Q: A phenylalanine sits on a helix in this site, with two more on a nearby strand. The target is a TonB C-terminal domain-containing protein from Stenotrophomonas, possibly just one domain, and the binder is an antibody Fv.

Target: MLWMVMMAQAVAGDAGYPQAHAWAQRDEASLEPAAYTAMVDSMSEVGGAAFKRCMPTPAPQTLAAFTVVLQLDAQGRVVRTWREGEEAVARCVDAGFAGKTLFVPPKAPFYAAFEFQVEP

Starting design: VH: QVQLVQSGAEVKKPGASVKVSCKAFGYTSGIDVIHWVRQAPGQGLEWVGWIIPEVGLTNYAQKFQGRVTMTRDTSISTAYMELSRLRSDDTAVYYCARAKFLNFELAIWGQGTMVTVSS VL: DIQMTQSPSSVSASVGDRVTIACRASESIGRKLNWYQQRPGKAPQLLIYAASVLQSGVPSRFSGSGSGTDFTLTINSLQPEDFATYYCQQYLGQKSTFGGGTKLEIK

The two are predicted to dock like this:
Amino acid sequence: MLWMVMMAQAVAGDAGYPQAHAWAQRDEASLEPAAYTAMVDSMSEVGGAAFKRCMPTPAPQTLAAFTVVLQLDAQGRVVRTWREGEEAVARCVDAGFAGKTLFVPPKAPFYAAFEFQVEP
Amino acid sequence: QVQLVQSGAEVKKPGASVKVSCKAFGYTSGIDVIHWVRQAPGQGLEWVGWIIPEVGLTNYAQKFQGRVTMTRDTSISTAYMELSRLRSDDTAVYYCARAKFLNFELAIWGQGTMVTVSS
Amino acid sequence: DIQMTQSPSSVSASVGDRVTIACRASESIGRKLNWYQQRPGKAPQLLIYAASVLQSGVPSRFSGSGSGTDFTLTINSLQPEDFATYYCQQYLGQKSTFGGGTKLEIK
Repeated sequence: MLWMVMMAQAVAGDAGYPQAHAWAQRDEASLEPAAYTAMVDSMSEVGGAAFKRCMPTPAPQTLAAFTVVLQLDAQGRVVRTWREGEEAVARCVDAGFAGKTLFVPPKAPFYAAFEFQVEP
Repeated sequence: QVQLVQSGAEVKKPGASVKVSCKAFGYTSGIDVIHWVRQAPGQGLEWVGWIIPEVGLTNYAQKFQGRVTMTRDTSISTAYMELSRLRSDDTAVYYCARAKFLNFELAIWGQGTMVTVSS
Repeated sequence: DIQMTQSPSSVSASVGDRVTIACRASESIGRKLNWYQQRPGKAPQLLIYAASVLQSGVPSRFSGSGSGTDFTLTINSLQPEDFATYYCQQYLGQKSTFGGGTKLEIK
């Protein structure tokens, strides 16, 4: 007798960072060029403002890479985040996305990744 | 509206250092990143690195690690690139260019600064 | 470092021709690729960013396509001002590498 095990798909409430990041890669890859531009421009503006607020003075000589995955609703509002990166700037930028609005996505929920890397 | 103006041409001997300036004119909203790109005579473009002037964070191409230093003076809206221990193959036009945060869209370029390294 | 291979290194074409320039990355870079035009004695000018998005003020005869490792710049109906050198640029990981360039010459 063959047992068919149906794997329950993770919902956003259960997902960890790796799953949320995979959802972001999928959703970003699906965008038409104009929507992709809107995503990138809003990520630069909103994420840049958070980054500027979160950067200590003087800036550290090194900053470890980090990623913040954003769950967007139908209006482009950030309703949840996941983060890879444990440094204070990463935690601050993650928190800085709360309540912010990015681009209006073609579907909801939509997942997008803010990625910052200064390593080789 | 935004304009980048670079310092004048430099002639240096091998082993010296050079410091090129890039002054920004005009208003931008958001966070600016200043990139440095060089081009040897008759050759292609080569990325040197970037600085975020508002916070002082830098990132350099591996080839230039240990020889390049990027700094800024925010009071005069100016970024600098210093290259040390010059050799003849550092002879190039050095450009500064401006991009938005995280987007390497180098839409605004300085006029270039010729640096000649000769004995 | 990510290597960018640009081909051809030069191409001769006539006004009105369609030209395609290729750029290949040594590993996947997603859509993190820009195209620049450089006229002799001038600073480069941004044409295309995010692989396919025209910069403001760039004529619609220019288009970009591709993702991952293989990218193209296409110029439809060449104009006299299009004879220049073209560069691709990748920017994965907040670092950058340019392709070797493609010189487009009048036939």

How should I read the variants?

A: Every structure and binding effect here is computed, not measured. H: and L: mark the antibody's heavy and light chains, each numbered sequentially, and unprefixed residues belong to the target. Each variant is built on and compared with the template, the best design so far.

Q: Are L:R31V and L:K95R tolerated without loss of affinity?

A: L:Arg31 hydrogen-bonds to the backbone of Ala29 and Leu31 and rests against Tyr36, while L:Lys95 grazes Glu119 and Pro120. Yes, predicted affinity is about unchanged, and the template stays. L:Val31 keeps only Tyr36, and L:Arg95 grazes Glu119. The lost hydrogen bonds may be worth little, unless the replacements offset each other.

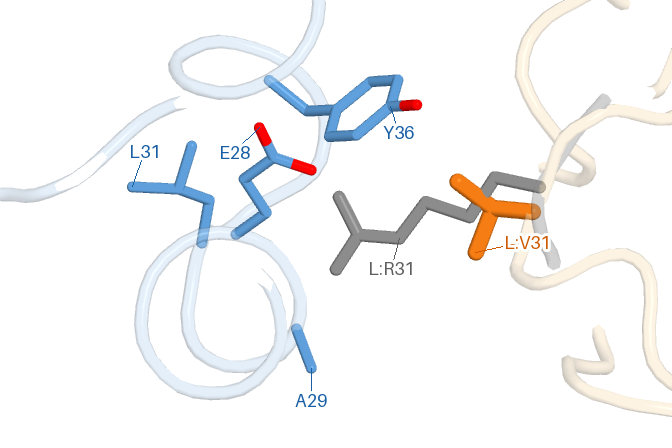
L:R31V near Ala29, Leu31 and Tyr36, with the old side chain gray, the new one orange and target residues blue. Dashes in these pictures mark polar contacts in a single prediction; the text counts only contacts that most of the models share.

Q: How does the variant with H:N103Q and L:L92K compare with the template?

A: H:Asn103 only brushes Val40, Asp41 and Ser44, and L:Leu92 has no stable contact. The variant is predicted to outperform the template and takes its place. H:Gln103 lies against Val40 and hydrogen-bonds to Asp41, while L:Lys92 remains unengaged. Glutamine's extra methylene plausibly lets the amide reach the helix, though neither replacement is tested alone.

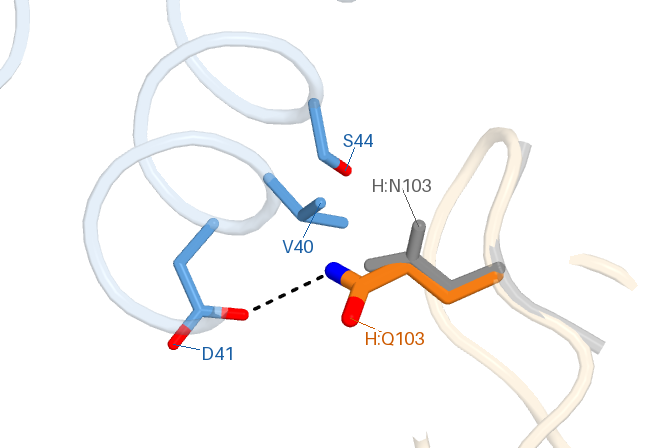
H:N103Q beside Val40, Asp41 and Ser44.

Q: Rate H:F101M with L:R31M for binding.

A: H:Phe101 contacts Gly48, Phe51, Phe114 and Phe116, with a backbone hydrogen bond to Ser44. L:Arg31 holds Ala29, Leu31 and Tyr36. Very harmful, the prediction says. H:Met101 retains only Phe51 and Phe114, L:Met31 just skims Ala29, and H:Gln103 loses its bond to Asp41, though some contacts form elsewhere. A flexible chain probably fills this aromatic pocket less well than a flat ring.

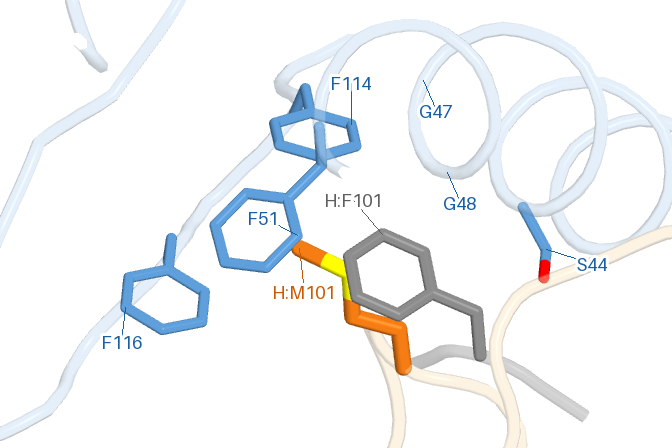
H:F101M among Ser44, Phe51, Phe114 and Phe116.

Q: If H:K100Y and H:F101Y are made, does binding suffer?

A: H:Lys100 lightly touches Ser44, and H:Phe101 sits among the target's phenylalanines. Yes, predicted binding suffers greatly. Both tyrosines lean on Ser44. H:Tyr101 keeps Phe51 and Phe114 but loses Gly48, Phe116 and the backbone bond, and the bonds to Asp41 and Ala29 also go. The pocket may have no place for a hydroxyl, although added bulk next door could contribute.

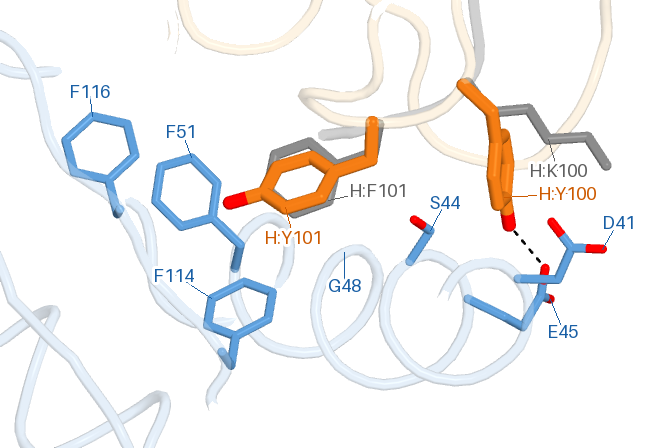
H:K100Y and H:F101Y with Ser44, Phe51, Phe114 and Phe116.

Q: Is the variant with H:T58V and H:F101I going to bind worse?

A: H:Thr58 grazes Val118, and H:Phe101 bridges helix and strand. Yes, it is predicted to bind worse. H:Val58 still grazes Val118. H:Ile101 keeps the Ser44 bond and contacts Gly48 and Phe51, but misses Phe114 and Phe116. Isoleucine is hydrophobic, yet seems too short to reach the strand.

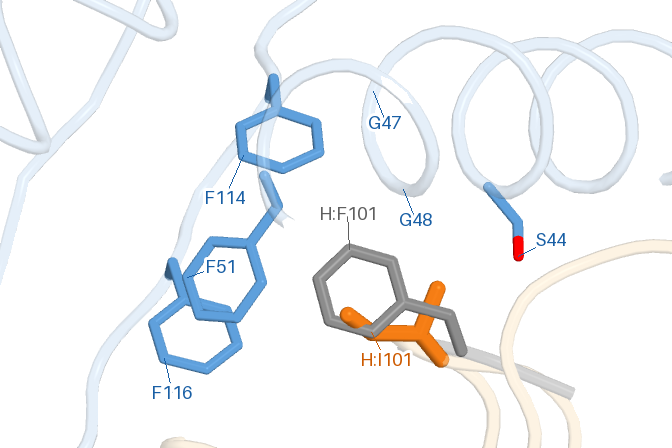
H:F101I with Ser44, Gly48, Phe51, Phe114 and Phe116.

Q: Gain, loss or no change from H:F101Y with H:L102A?

A: H:Phe101 and H:Leu102 both cover Phe114 and Phe116. A large predicted loss. H:Tyr101 still meets the phenylalanines but gives up Gly48 and the Ser44 bond, while H:Ala102 merely brushes Glu115. The bonds to Asp41 and Ala29 disappear too. The hydroxyl may shift the loop while alanine removes hydrophobic support.

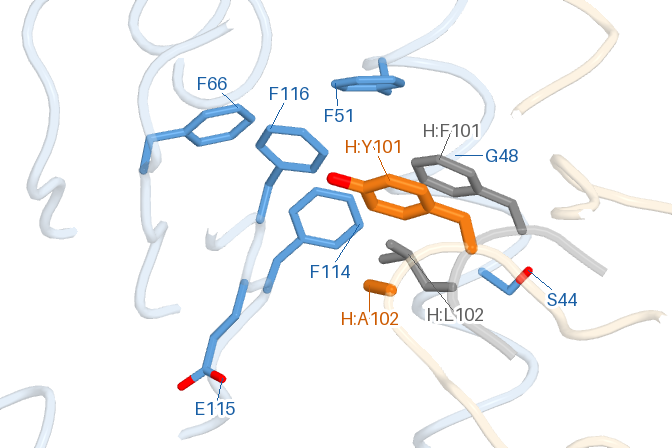
H:F101Y and H:L102A near Phe51, Phe114, Glu115 and Phe116.

Q: Are L:V53T and L:K95R tolerated?

A: L:Val53 rests on Pro33, and L:Lys95 skims Glu119 and Pro120. Yes, and predicted affinity even improves, so both enter the template. L:Thr53 contacts Thr37 and hydrogen-bonds to it, while L:Arg95 only skims Glu119. Elsewhere, H:Trp50 gains Phe116 and L:Arg31 bonds to the Glu28 backbone. Threonine, valine's size but with a hydroxyl, looks the likelier contributor, though its effect is not isolated.

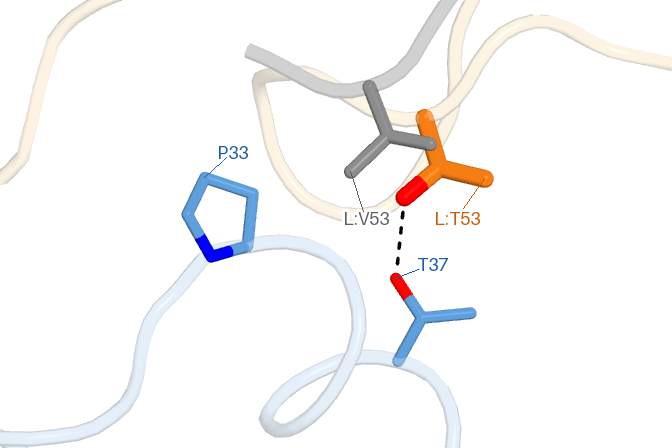
L:V53T beside Pro33 and Thr37.

Q: How does H:I31Y with H:F101P compare in affinity?

A: H:Ile31 lies against Gly48 and Lys52, and H:Phe101 fills its pocket, here touching Gly47 too. The variant falls far short of the template in the prediction. H:Tyr31 keeps the same partners, but H:Pro101 retains only a backbone bond to Ser44. Proline's small ring presumably leaves the pocket unfilled.

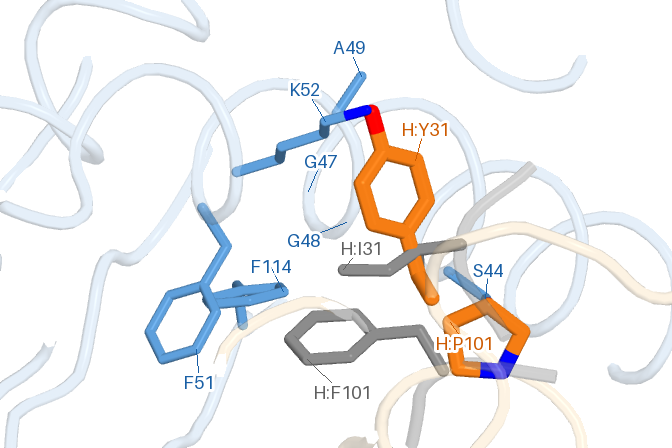
H:I31Y and H:F101P with Ser44, Gly48, Phe51 and Lys52.

Q: Rate H:F101Y together with L:R95Y.

A: H:Phe101 spans the helix glycines and the phenylalanines, while L:Arg95 grazes Glu119. Strongly harmful to modelled binding. Neither tyrosine holds a lasting contact, and H:Gln103 loses Ser44, although H:Ile31 gains Phe51 and L:Gln94 gains Val118. Again, the cost of burying a hydroxyl is a plausible cause.

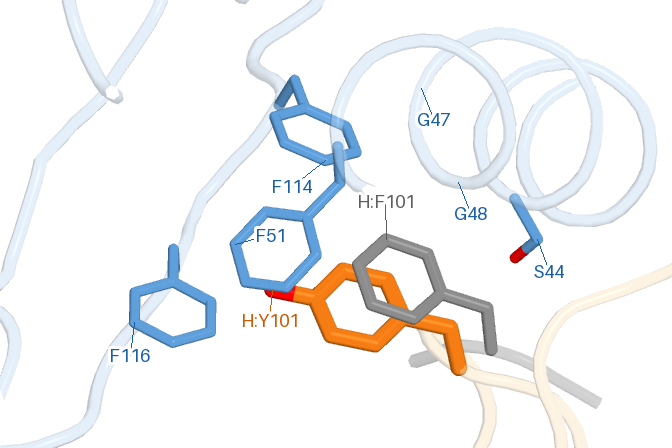
H:F101Y with Gly47, Gly48, Phe51, Phe114 and Phe116.

Q: Does binding suffer with H:K100N and L:R95T?

A: H:Lys100 and L:Arg95 make only glancing contact, with Ser44 and Glu119 respectively. No, binding is actually expected to improve, and this becomes the template. H:Asn100 still only glances off Ser44, but L:Thr95 settles against Glu119, whose backbone gains a hydrogen bond with H:Asn59. A shorter side chain may let the target's terminal loop approach, though either replacement could be responsible.

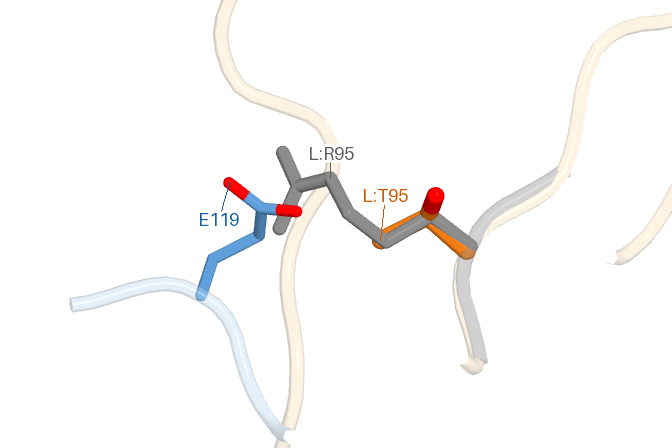
L:R95T beside Glu119.

Q: Is the variant with L:S52I and L:G93Q going to bind worse?

A: L:Ser52 brushes Pro33, and L:Gly93 brushes Gln117. Yes, worse by prediction. L:Ile52 and L:Gln93 touch those same partners more fully, so the contacts do not explain the decline.

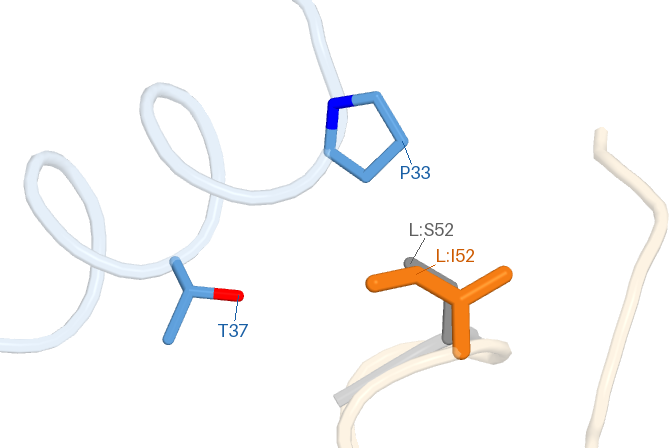
L:S52I near Pro33 and Thr37.

Q: Gain, loss or no change from H:N59G with L:T53S?

A: H:Asn59 lies along Val118 and Glu119 and bonds to the latter's backbone, while L:Thr53 bonds to Thr37. A predicted loss. L:Ser53 preserves the Thr37 interactions, but H:Gly59 disengages, and H:Trp50, H:Leu57 and H:Leu102 all lose Phe116. Removing the asparagine probably loosens the hold on the target's C-terminal stretch, though serine may share the blame.

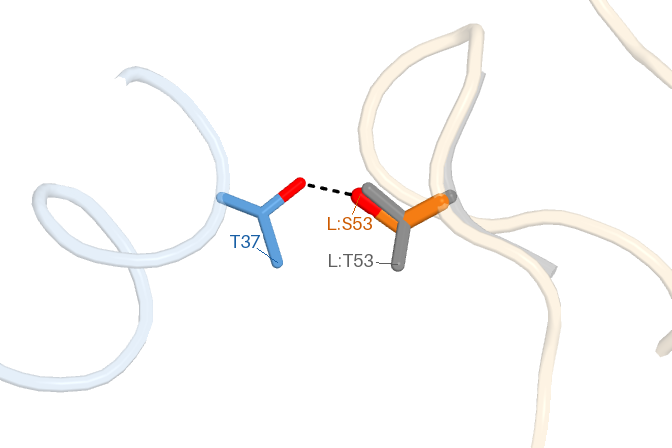
L:T53S beside Thr37.

Q: Are H:F101H and L:T95M tolerated without loss of affinity?

A: H:Phe101 occupies the aromatic pocket, and L:Thr95 rests on Glu119. No, predicted affinity drops sharply. L:Met95 keeps Glu119, but H:His101 leaves the phenylalanines for Ser44 and Glu45. H:Asn59 loses its backbone bond, and H:Glu105 comes close to the like-charged Asp41. Histidine's ring seems too polar for the pocket.

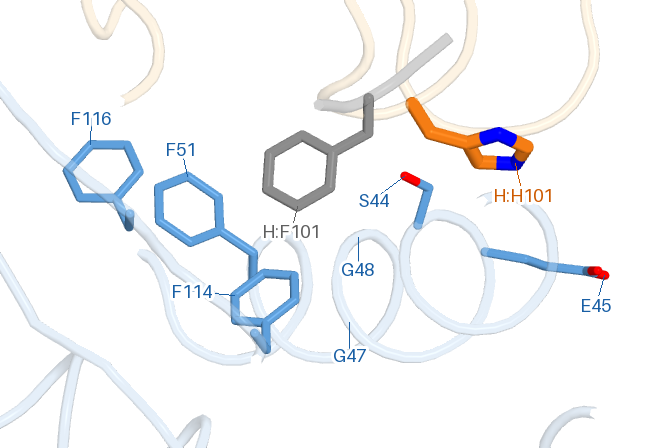
H:F101H with Ser44, Glu45, Phe51, Phe114 and Phe116.

Q: How does H:Q103G with L:S52D compare with the template?

A: H:Gln103 contacts Val40 and Ser44 and bonds to Asp41, while L:Ser52 skims Pro33. Computed binding falls far short. H:Gly103 has no stable contact, and L:Asp52 still only skims Pro33. H:Phe101 loses Gly47, and the light chain's bonds to Ala29 and Thr37 vanish. Glycine likely removes an anchor and loosens the loop, though the added charge may also matter.

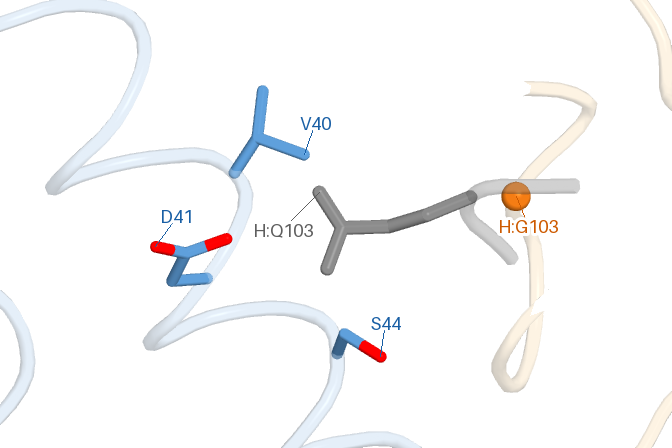
H:Q103G beside Val40, Asp41 and Ser44.

Q: Which design is best overall?

A: The template carrying H:K100N, H:N103Q, L:V53T, L:L92K and L:K95T, the last reached by way of arginine. It is predicted to bind far better than the start, with a confidently modelled interface.

Final design: VH: QVQLVQSGAEVKKPGASVKVSCKAFGYTSGIDVIHWVRQAPGQGLEWVGWIIPEVGLTNYAQKFQGRVTMTRDTSISTAYMELSRLRSDDTAVYYCARANFLQFELAIWGQGTMVTVSS VL: DIQMTQSPSSVSASVGDRVTIACRASESIGRKLNWYQQRPGKAPQLLIYAASTLQSGVPSRFSGSGSGTDFTLTINSLQPEDFATYYCQQYKGQTSTFGGGTKLEIK

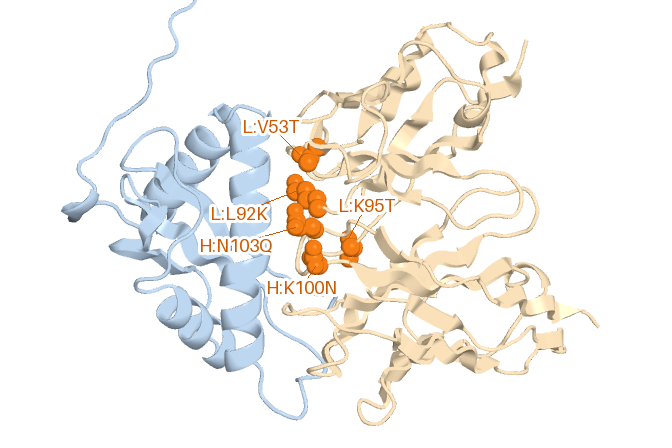
The final complex, with the target pale blue, the binder pale orange and side chains that differ from the start as orange spheres.

Q: What does this target want from a binder?

A: The predictions favor a nonpolar aromatic ring, H:Phe101, lying over Gly47 and Gly48 among Phe51, Phe114 and Phe116, with hydrophobic support from H:Leu102, H:Trp50 and H:Leu57. Every variant with methionine, isoleucine, tyrosine, proline or histidine in its place fares worse, although each carries a second replacement.

Around that core, they favor neutral polar side chains long enough to meet a partner: H:Gln103 for Asp41, L:Thr53 for Thr37 and H:Asn59 for the Glu119 backbone, with compact L:Thr95 nearby. Salt bridges from H:Glu54 to Lys52 and L:Lys32 to Glu115 are retained, but their worth is untested. The predictions argue against adding polarity to the aromatic pocket, cutting the polar anchors to glycine, or assuming that more bulk at the rim improves binding.